# A nanobody against a YugN-like protein, mutation by mutation

Let us begin with a tyrosine. It sat on a strand of our target, a YugN-like family protein from Bacillales, in a site built from strands, helices and loops. The starting nanobody both packed against it and hydrogen-bonded to it.

Target sequence: MKFENTGIEGKTVQFSVLEHIAGSVGLFRDGHWDYERATYDYKFENMVTGDVFYLRVPSVAIEGVVEDSAAIMKLGVPYIGKHYYPHGVEYEDEEFPEEIIKASNDILKQFEELLEKAVV

Starting nanobody: EVQLVESGGGLVQPGRSLTLSCAASGFIFFVFMMGWYRQAPGKQRELVAAIGALGEEYADSVKGRFTISRDNAKNSIYLQMNSLRPEDTALYYCARINTASRNDAPDYWGQGTQVTVSS

Predicted structure:
């Protein structure tokens, strides 16, 4: 499921600032990066069913490279997916719990507000 | 800085009730999953209850007796403990749970509040 019209897609921000803002709303890059791309993840876990969902915010370096504090990152369209252990498969057309959709919108709204103050 | 401050512990008789509170500060509260853990003397710290976007989780030993709740306006979580037993005697900790994709462990802890269930 994609979150379009959040005001996040296409925003540009310095890498060091992006790392700080994303972390403040629980979005972490963890190992999902290379020199060109970084994806920021928020993990939702249902402890009863064992279901795992990720809210993800993709980004691409348009100036410099990932890990360069002065790099300029361009944000993509946020999305959620369901993760099936151990396969790691996500089904984009699967129905998501309303709690996850609401929480994702709330996180993205807070993220967008912080980004708006920091864009270059 | 992240701070978690527990309160409400004390000495109570078996079968009675007690409410624990945890006041949080230094982070965007609604974003993070929160939990209550406990540690009895000589035992490892164990999860009692957790609350997040997908609802609540309870340890089997407390299901039906304890209820976790959250008030985002007050940046607080609570633990309602009913039908207390001597086995519930422990130091109770508030914790913030990490949202990182590879880690479900708490990343911040309170100092703890003592609950003692005894005649």
């Amino acid at each position: 499921m994609k979150f379009e019209n959040t005001g996040i897609e296409g925003k540009t921000v310095q890498f060091s600032v992006l790392e700080h803002i994303a972390g403040s709303v629980g979005l972490f890059r963890d190992g999902h990066w290379d020199y060109e791309r970084a994806t920021y993840d928020y993990k939702f876990e249902n402890m009863v069913t064992g279901d795992v969902f990720y809210l993800r915010v993709p980004s691409v370096a348009i100036e410099g490279v990932v890990e360069d504090s002065a790099a300029i990152m361009k944000l993509g369209v946020p999305y959620i997916g369901k993760h099936y252990y151990p396969h790691g498969v996500e089904y984009e057309d699967e129905e998501f719990p309303e709690e996850i959709i609401k929480a994702s919108n709330d996180i993205l709204k807070q993220f967008e507000e912080l980004l708006e103050k920091a864009v270059v | 800085e992240v701070q978690l401050v527990e309160s409400g512990g004390g000495l109570v008789q078996p079968g009675r009730s007690l409410t624990l509170s945890c006041a949080a500060s230094g982070f965007i509260f609604f974003v993070f999953m929160m939990g209550w853990y406990r540690q009895a003397p000589g035992k490892q710290r164990e999860l009692v209850a957790a609350i997040g976007a997908l609802g609540e989780e309870y340890a089997d030993s407390v299901k039906g007796r304890f209820t976790i709740s959250r008030d985002n306006a007050k940046n607080s979580i609570y633990l309602q403990m009913n039908s207390l037993r001597p086995e519930d005697t422990a130091l109770y900790y508030c914790a913030r749970i990490n949202t990182a994709s590879r880690n479900d462990a708490p990343d911040y802890w309170g100092q703890g509040t003592q609950v003692t269930v005894s005649s």

That tyrosine was Y42, counting sequentially along each chain rather than by an antibody scheme. Every structure and every shift in binding here came from computation, not measurement. All mutations were in the binder, and each variant was compared with the incumbent, the best design so far.

## V31P + N98S

In CDR1, V31 touched target V25 and Y42, with a backbone hydrogen bond to the latter. In CDR3, N98 grazed target F28. The pair was predicted to strengthen binding greatly, giving us a new incumbent.

P31 kept the V25 contact and the hydrogen bond, while S98 had no steady partner. Binder F30 gained target Q110, and binder F32 gained target S24. Proline may have stiffened CDR1 into a useful shape, though neither mutation was tested alone.

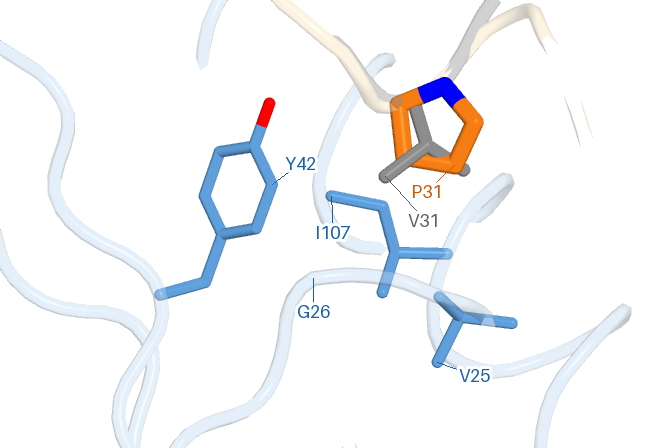
V31P, with the old side chain gray, the new one orange, and target V25, G26, Y42 and I107 blue. Here and below, any dashes link polar atoms that lie close in one sampled model; the description keeps to bonds found in a majority of the models.

## P31S + A100P + R102G

P31 met target V25 and Y42. In CDR3, A100 lay against target F28, and R102 made a backbone hydrogen bond to target K43. These mutations were predicted to weaken binding sharply, and no reliable pose emerged. Exchanges involving proline and glycine may have disturbed both loops.

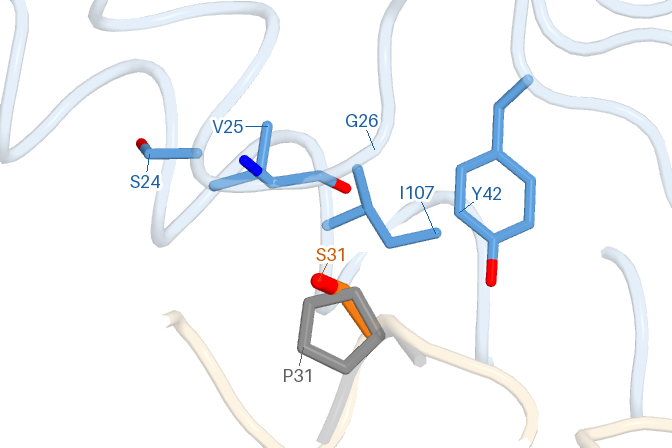
P31S beside target V25, G26 and Y42.

## R102A

Here R102, with its backbone bond to target K43, changed alone. Predicted binding stayed about level, and the incumbent remained. A102 made a backbone hydrogen bond to target D30 instead, and binder E57 gained target N46. The long, charged side chain seemed dispensable.

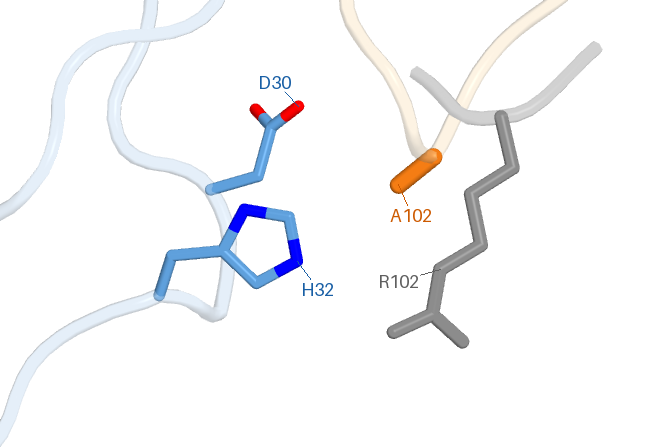
R102A with target D30 and H32.

## F32H + E57L + T99S

F32 covered target S24, V25 and G26, E57 in CDR2 leaned on target M47, and T99 in CDR3 brushed target F28. The prediction was much weaker binding, without a dependable pose. A more polar ring at 32 may have packed poorly, but any of the three could have contributed.

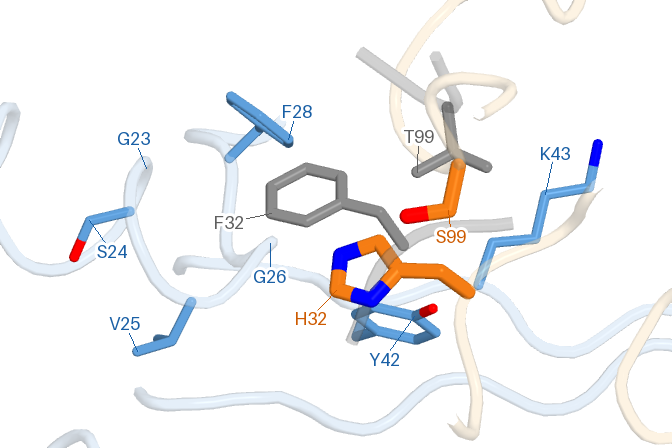
F32H and T99S near target S24, V25, G26 and F28.

## F30G + F32Y

F30 rested on target helix residues D106, I107 and Q110, and F32 on target S24 through G26. Replacing both was predicted to weaken binding severely. The nanobody could not be placed with confidence. Glycine removed an entire ring and probably loosened CDR1, while the tyrosine's effect could not be separated.

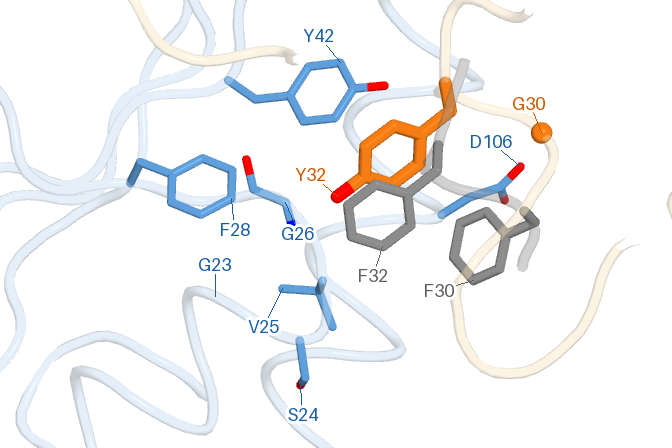
F30G and F32Y with target S24, V25, G26 and D106.

## L54S

From CDR2, L54 reached target F44, E45, N46 and I100. This single mutation was predicted to weaken binding greatly, leaving no trustworthy pose. A small, polar serine presumably could not replace leucine's hydrophobic packing between the target's strand and helix.

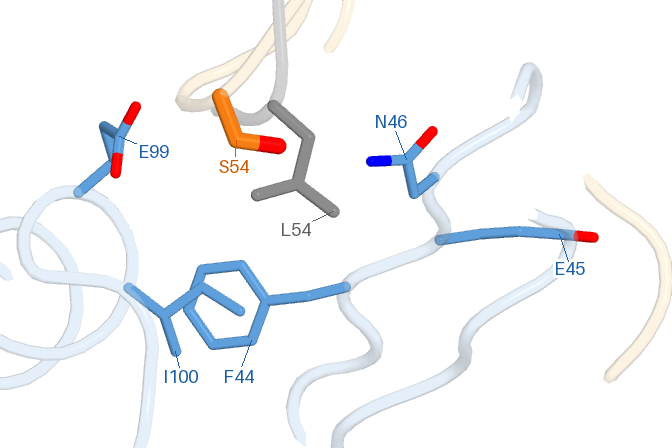
L54S, laid onto the incumbent's pose, with target F44, E45, N46 and I100.

## P31F + A100F + D104I

P31 contacted target V25 and Y42, and A100 target F28. In CDR3, D104 formed a salt bridge with target K43, close to the like charge of target E45. Predicted binding weakened steeply, and the pose was uncertain. Two added rings may have been too bulky for their positions.

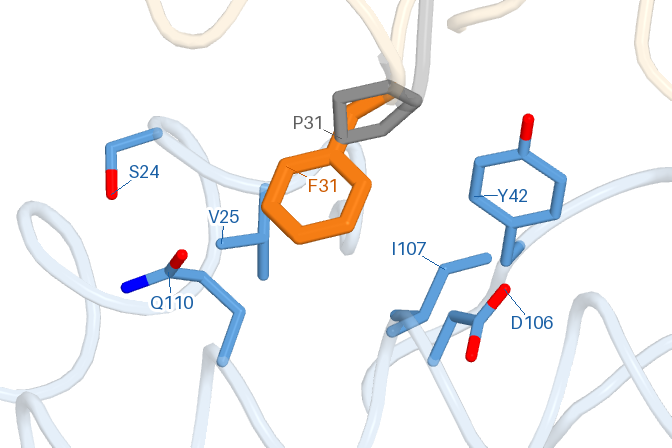
P31F, overlaid on the incumbent's pose, among target V25, Y42, I107 and Q110.

## P31L + E57N + T99N

P31 sat against target V25 and bonded to Y42, E57 touched target M47, and T99 skimmed target F28. Together the mutations were predicted to weaken binding greatly. With no convincing complex, contacts could not explain why, although losing proline's constraint was again a possibility.

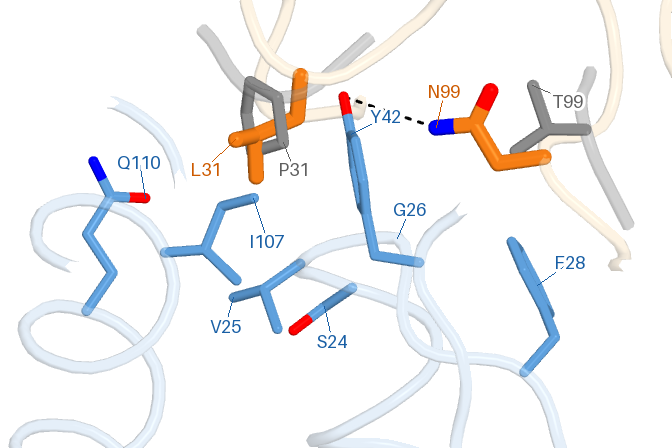
P31L and T99N near target V25, F28 and Y42.

## F30M

The ring of F30 spanned target D106, I107 and Q110. Methionine was predicted to weaken binding sharply. It retained only D106, although binder M33 gained target M47. This isolated change suggested that the helix favored a broad, flat ring over a flexible hydrophobic chain.

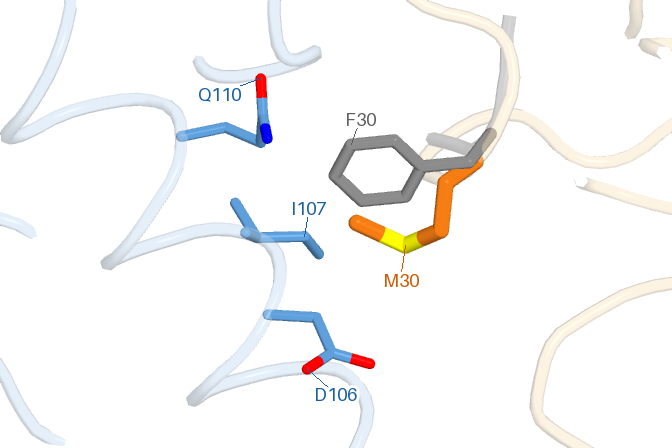
F30M against target D106, I107 and Q110.

## T99I + A100I

Both CDR3 residues met target F28, T99 only faintly. With two isoleucines, predicted binding weakened greatly and no reliable arrangement appeared. This stretch of loop may have lacked room for larger branched side chains.

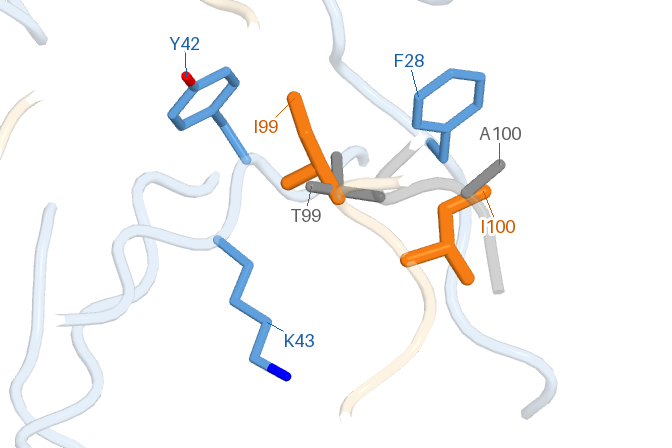
T99I and A100I beside target F28, Y42 and K43.

## P31F + L54W + E57Y

P31 engaged target V25 and Y42, L54 nestled against target F44 through N46 and I100, and E57 met target M47. The three aromatics were predicted to weaken binding severely, with the pose unresolved. Crowding was plausible, but could not be assigned to one position.

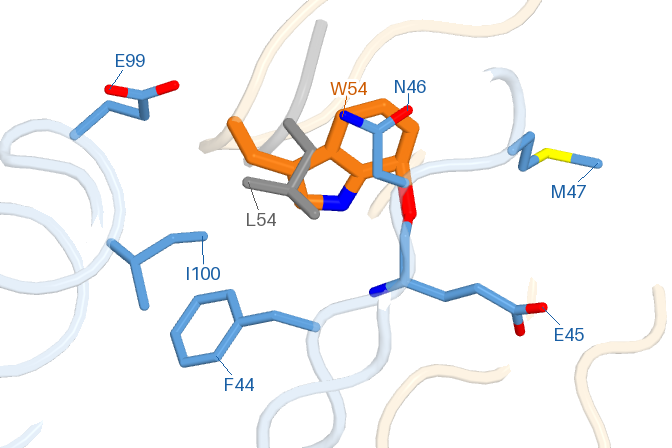
L54W among target F44, E45, N46 and I100.

## F30N + E57Y

F30 lay along target D106, I107 and Q110, and E57 against target M47. This pair was predicted to weaken binding. N30 only grazed Q110, while Y57 kept M47 and binder M33 and I97 joined it there. The lost helix packing probably outweighed those additions.

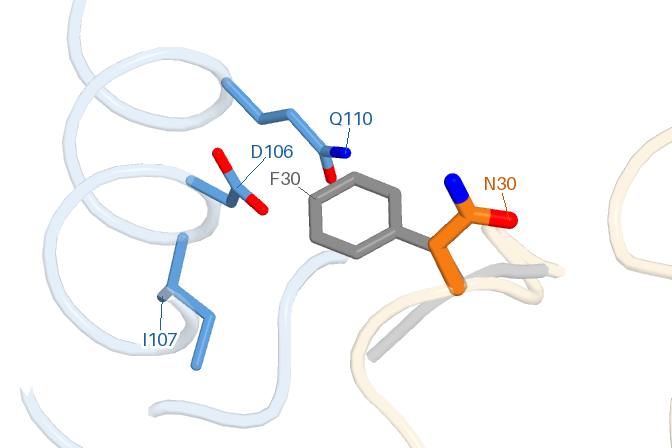
F30N with target D106, I107 and Q110.

## E57Y

Now E57, the neighbor of target M47, changed by itself. Tyrosine was predicted to strengthen binding, and this variant became the incumbent. Y57 still touched M47, and binder L54 gained target F53. An aromatic face likely suited methionine better than a carboxylate did. The result also pointed to F30N as the liability in the previous pair.

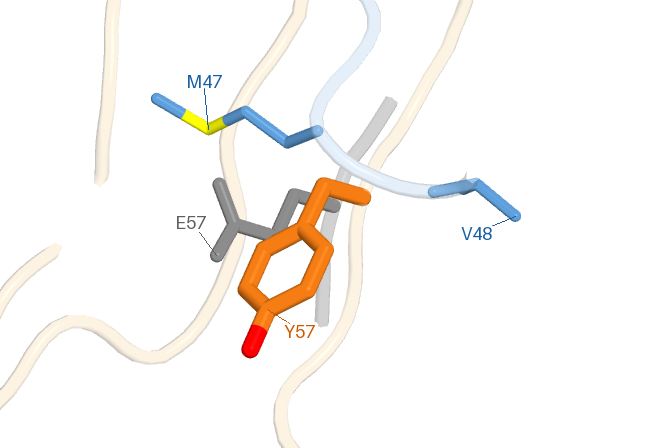
E57Y beside target M47 and V48.

## D104N

In this incumbent, D104 sat near the like charge of target E45. Neutralizing it left predicted binding essentially unchanged, so the mutation was not kept. N104 made only glancing contact with target K43. Perhaps relief from E45 was offset by less attraction to that lysine.

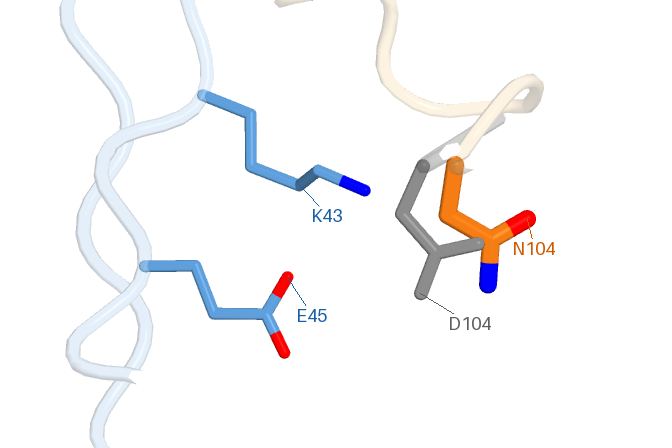
D104N with target K43 and E45.

## M33I + T99E + R102E

M33 in CDR1 touched target M47, and R102 brushed target D30. T99 packed against target Y42 and hydrogen-bonded to the backbones of target G26 and K43. The trio was predicted to weaken binding greatly and yielded no credible pose. Two new negative charges near target D30 and E45 may have been unfavorable, though M33I could also have mattered.

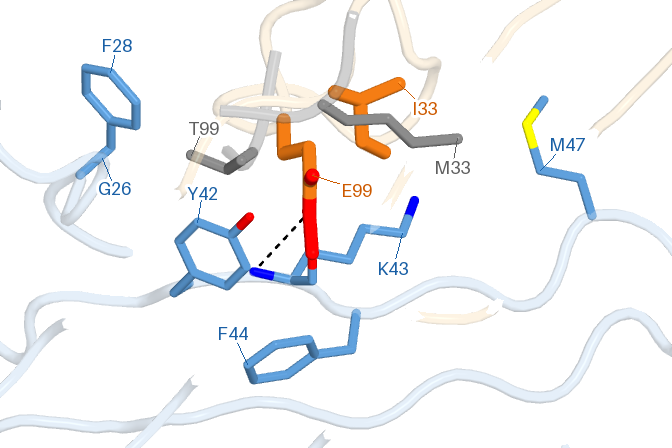
T99E and M33I near target G26, Y42, K43 and M47.

## D104S

We returned to D104, still close to target E45. Serine was predicted to leave binding about the same, and the incumbent stood. Notice that S104 hydrogen-bonded to both target K43 and E45. Such bonds compete with water, which may explain why they brought no clear gain.

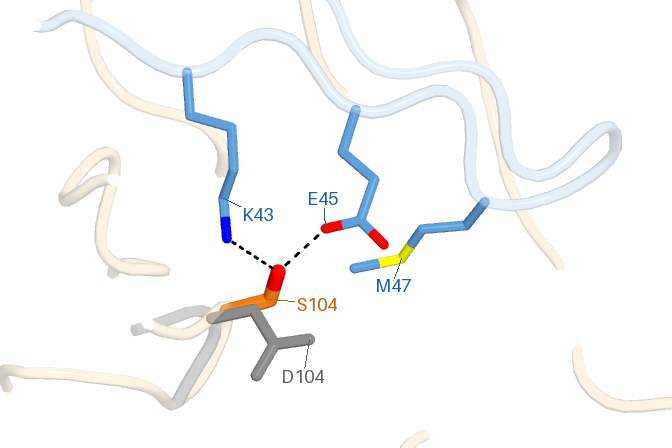
D104S with target K43, E45 and M47.

## A53V + E56P + S98N

In CDR2, A53 touched target F44 and E56 skimmed target V48, while S98 in CDR3 had no lasting contact. The combination was predicted to strengthen binding, and all three mutations were carried forward, restoring the original N98.

V53 kept F44 and added target E99 and A103. Contacts at 56 and 98 were unchanged. Valine may have filled space beside the helix, and proline may have steadied CDR2, but no variant separated their contributions.

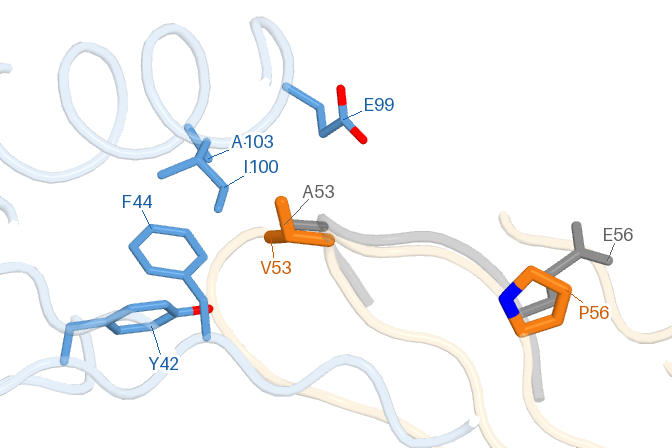
A53V and E56P with target F44, E99 and A103.

## L54I + Y57D

L54 now contacted target F44, E45, N46, F53, E99 and I100, and Y57 lay on target M47. Changing both was predicted to weaken binding. I54 held only F44, N46 and I100. D57 still touched M47, but binder M33 lost that contact, and binder V53 lost target E99. Altered branching at 54, the missing ring at 57, or both may have loosened the fit.

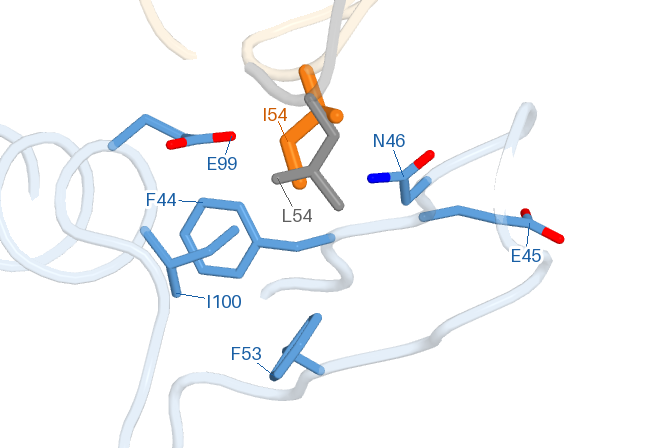
L54I among target F44, N46, F53 and I100.

## L54Y + T99H

L54 occupied that same patch around target F44 and I100, and T99 rested on target K43. The predicted result was far weaker binding. Yet Y54 and H99 kept the same partners, and only the contact of binder V53 with target E99 disappeared. The contacts hardly explained so large a change, though the bulkier rings may have introduced strain.

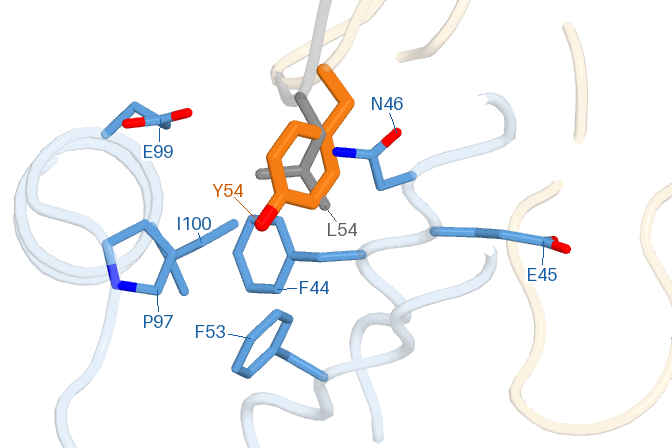
L54Y among target F44, F53, E99 and I100.

## V31P + A53V + E56P + E57Y

The best design overall came from the A53V + E56P + S98N variant and differed from the start by these four mutations. It was predicted to bind far more strongly than the starting nanobody, with a confidently modelled interface.

Final nanobody: EVQLVESGGGLVQPGRSLTLSCAASGFIFFPFMMGWYRQAPGKQRELVAAIGVLGPYYADSVKGRFTISRDNAKNSIYLQMNSLRPEDTALYYCARINTASRNDAPDYWGQGTQVTVSS

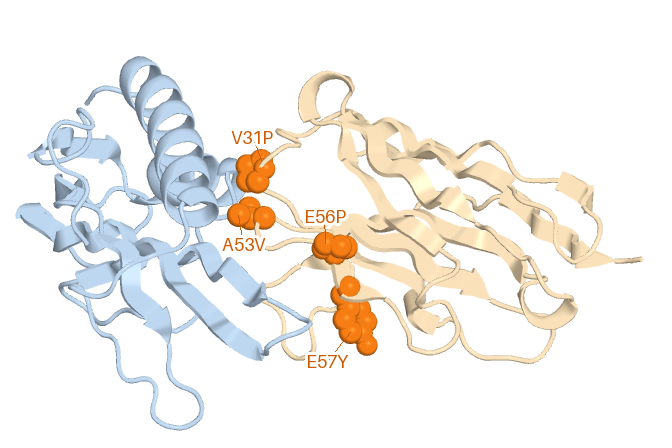
The whole final complex, with the target pale blue, the binder pale orange, and side chains that differ from the start as orange spheres.

So what did this target want? In CDR1, the predictions favored phenylalanine at 30 against target D106, I107 and Q110. They also favored proline at 31, beside target V25 and Y42, and phenylalanine at 32 over target S24 through G26, although those two were changed only in combinations.

In CDR2, they favored leucine at 54 between target F44 and I100, and tyrosine at 57 on target M47. Valine at 53 and proline at 56 were favored as part of a group. In CDR3, the compact T99 and A100 stayed beside target K43 and F28, while 102 tolerated alanine and 104 accepted small neutral polar residues.

The predictions argued against giving up the ring at 30 or making 54 small and polar. Less directly, they discouraged extra bulk at 31, 54, 99 and 100. Above all, they favored closely fitted hydrophobic and aromatic side chains in CDR1 and CDR2.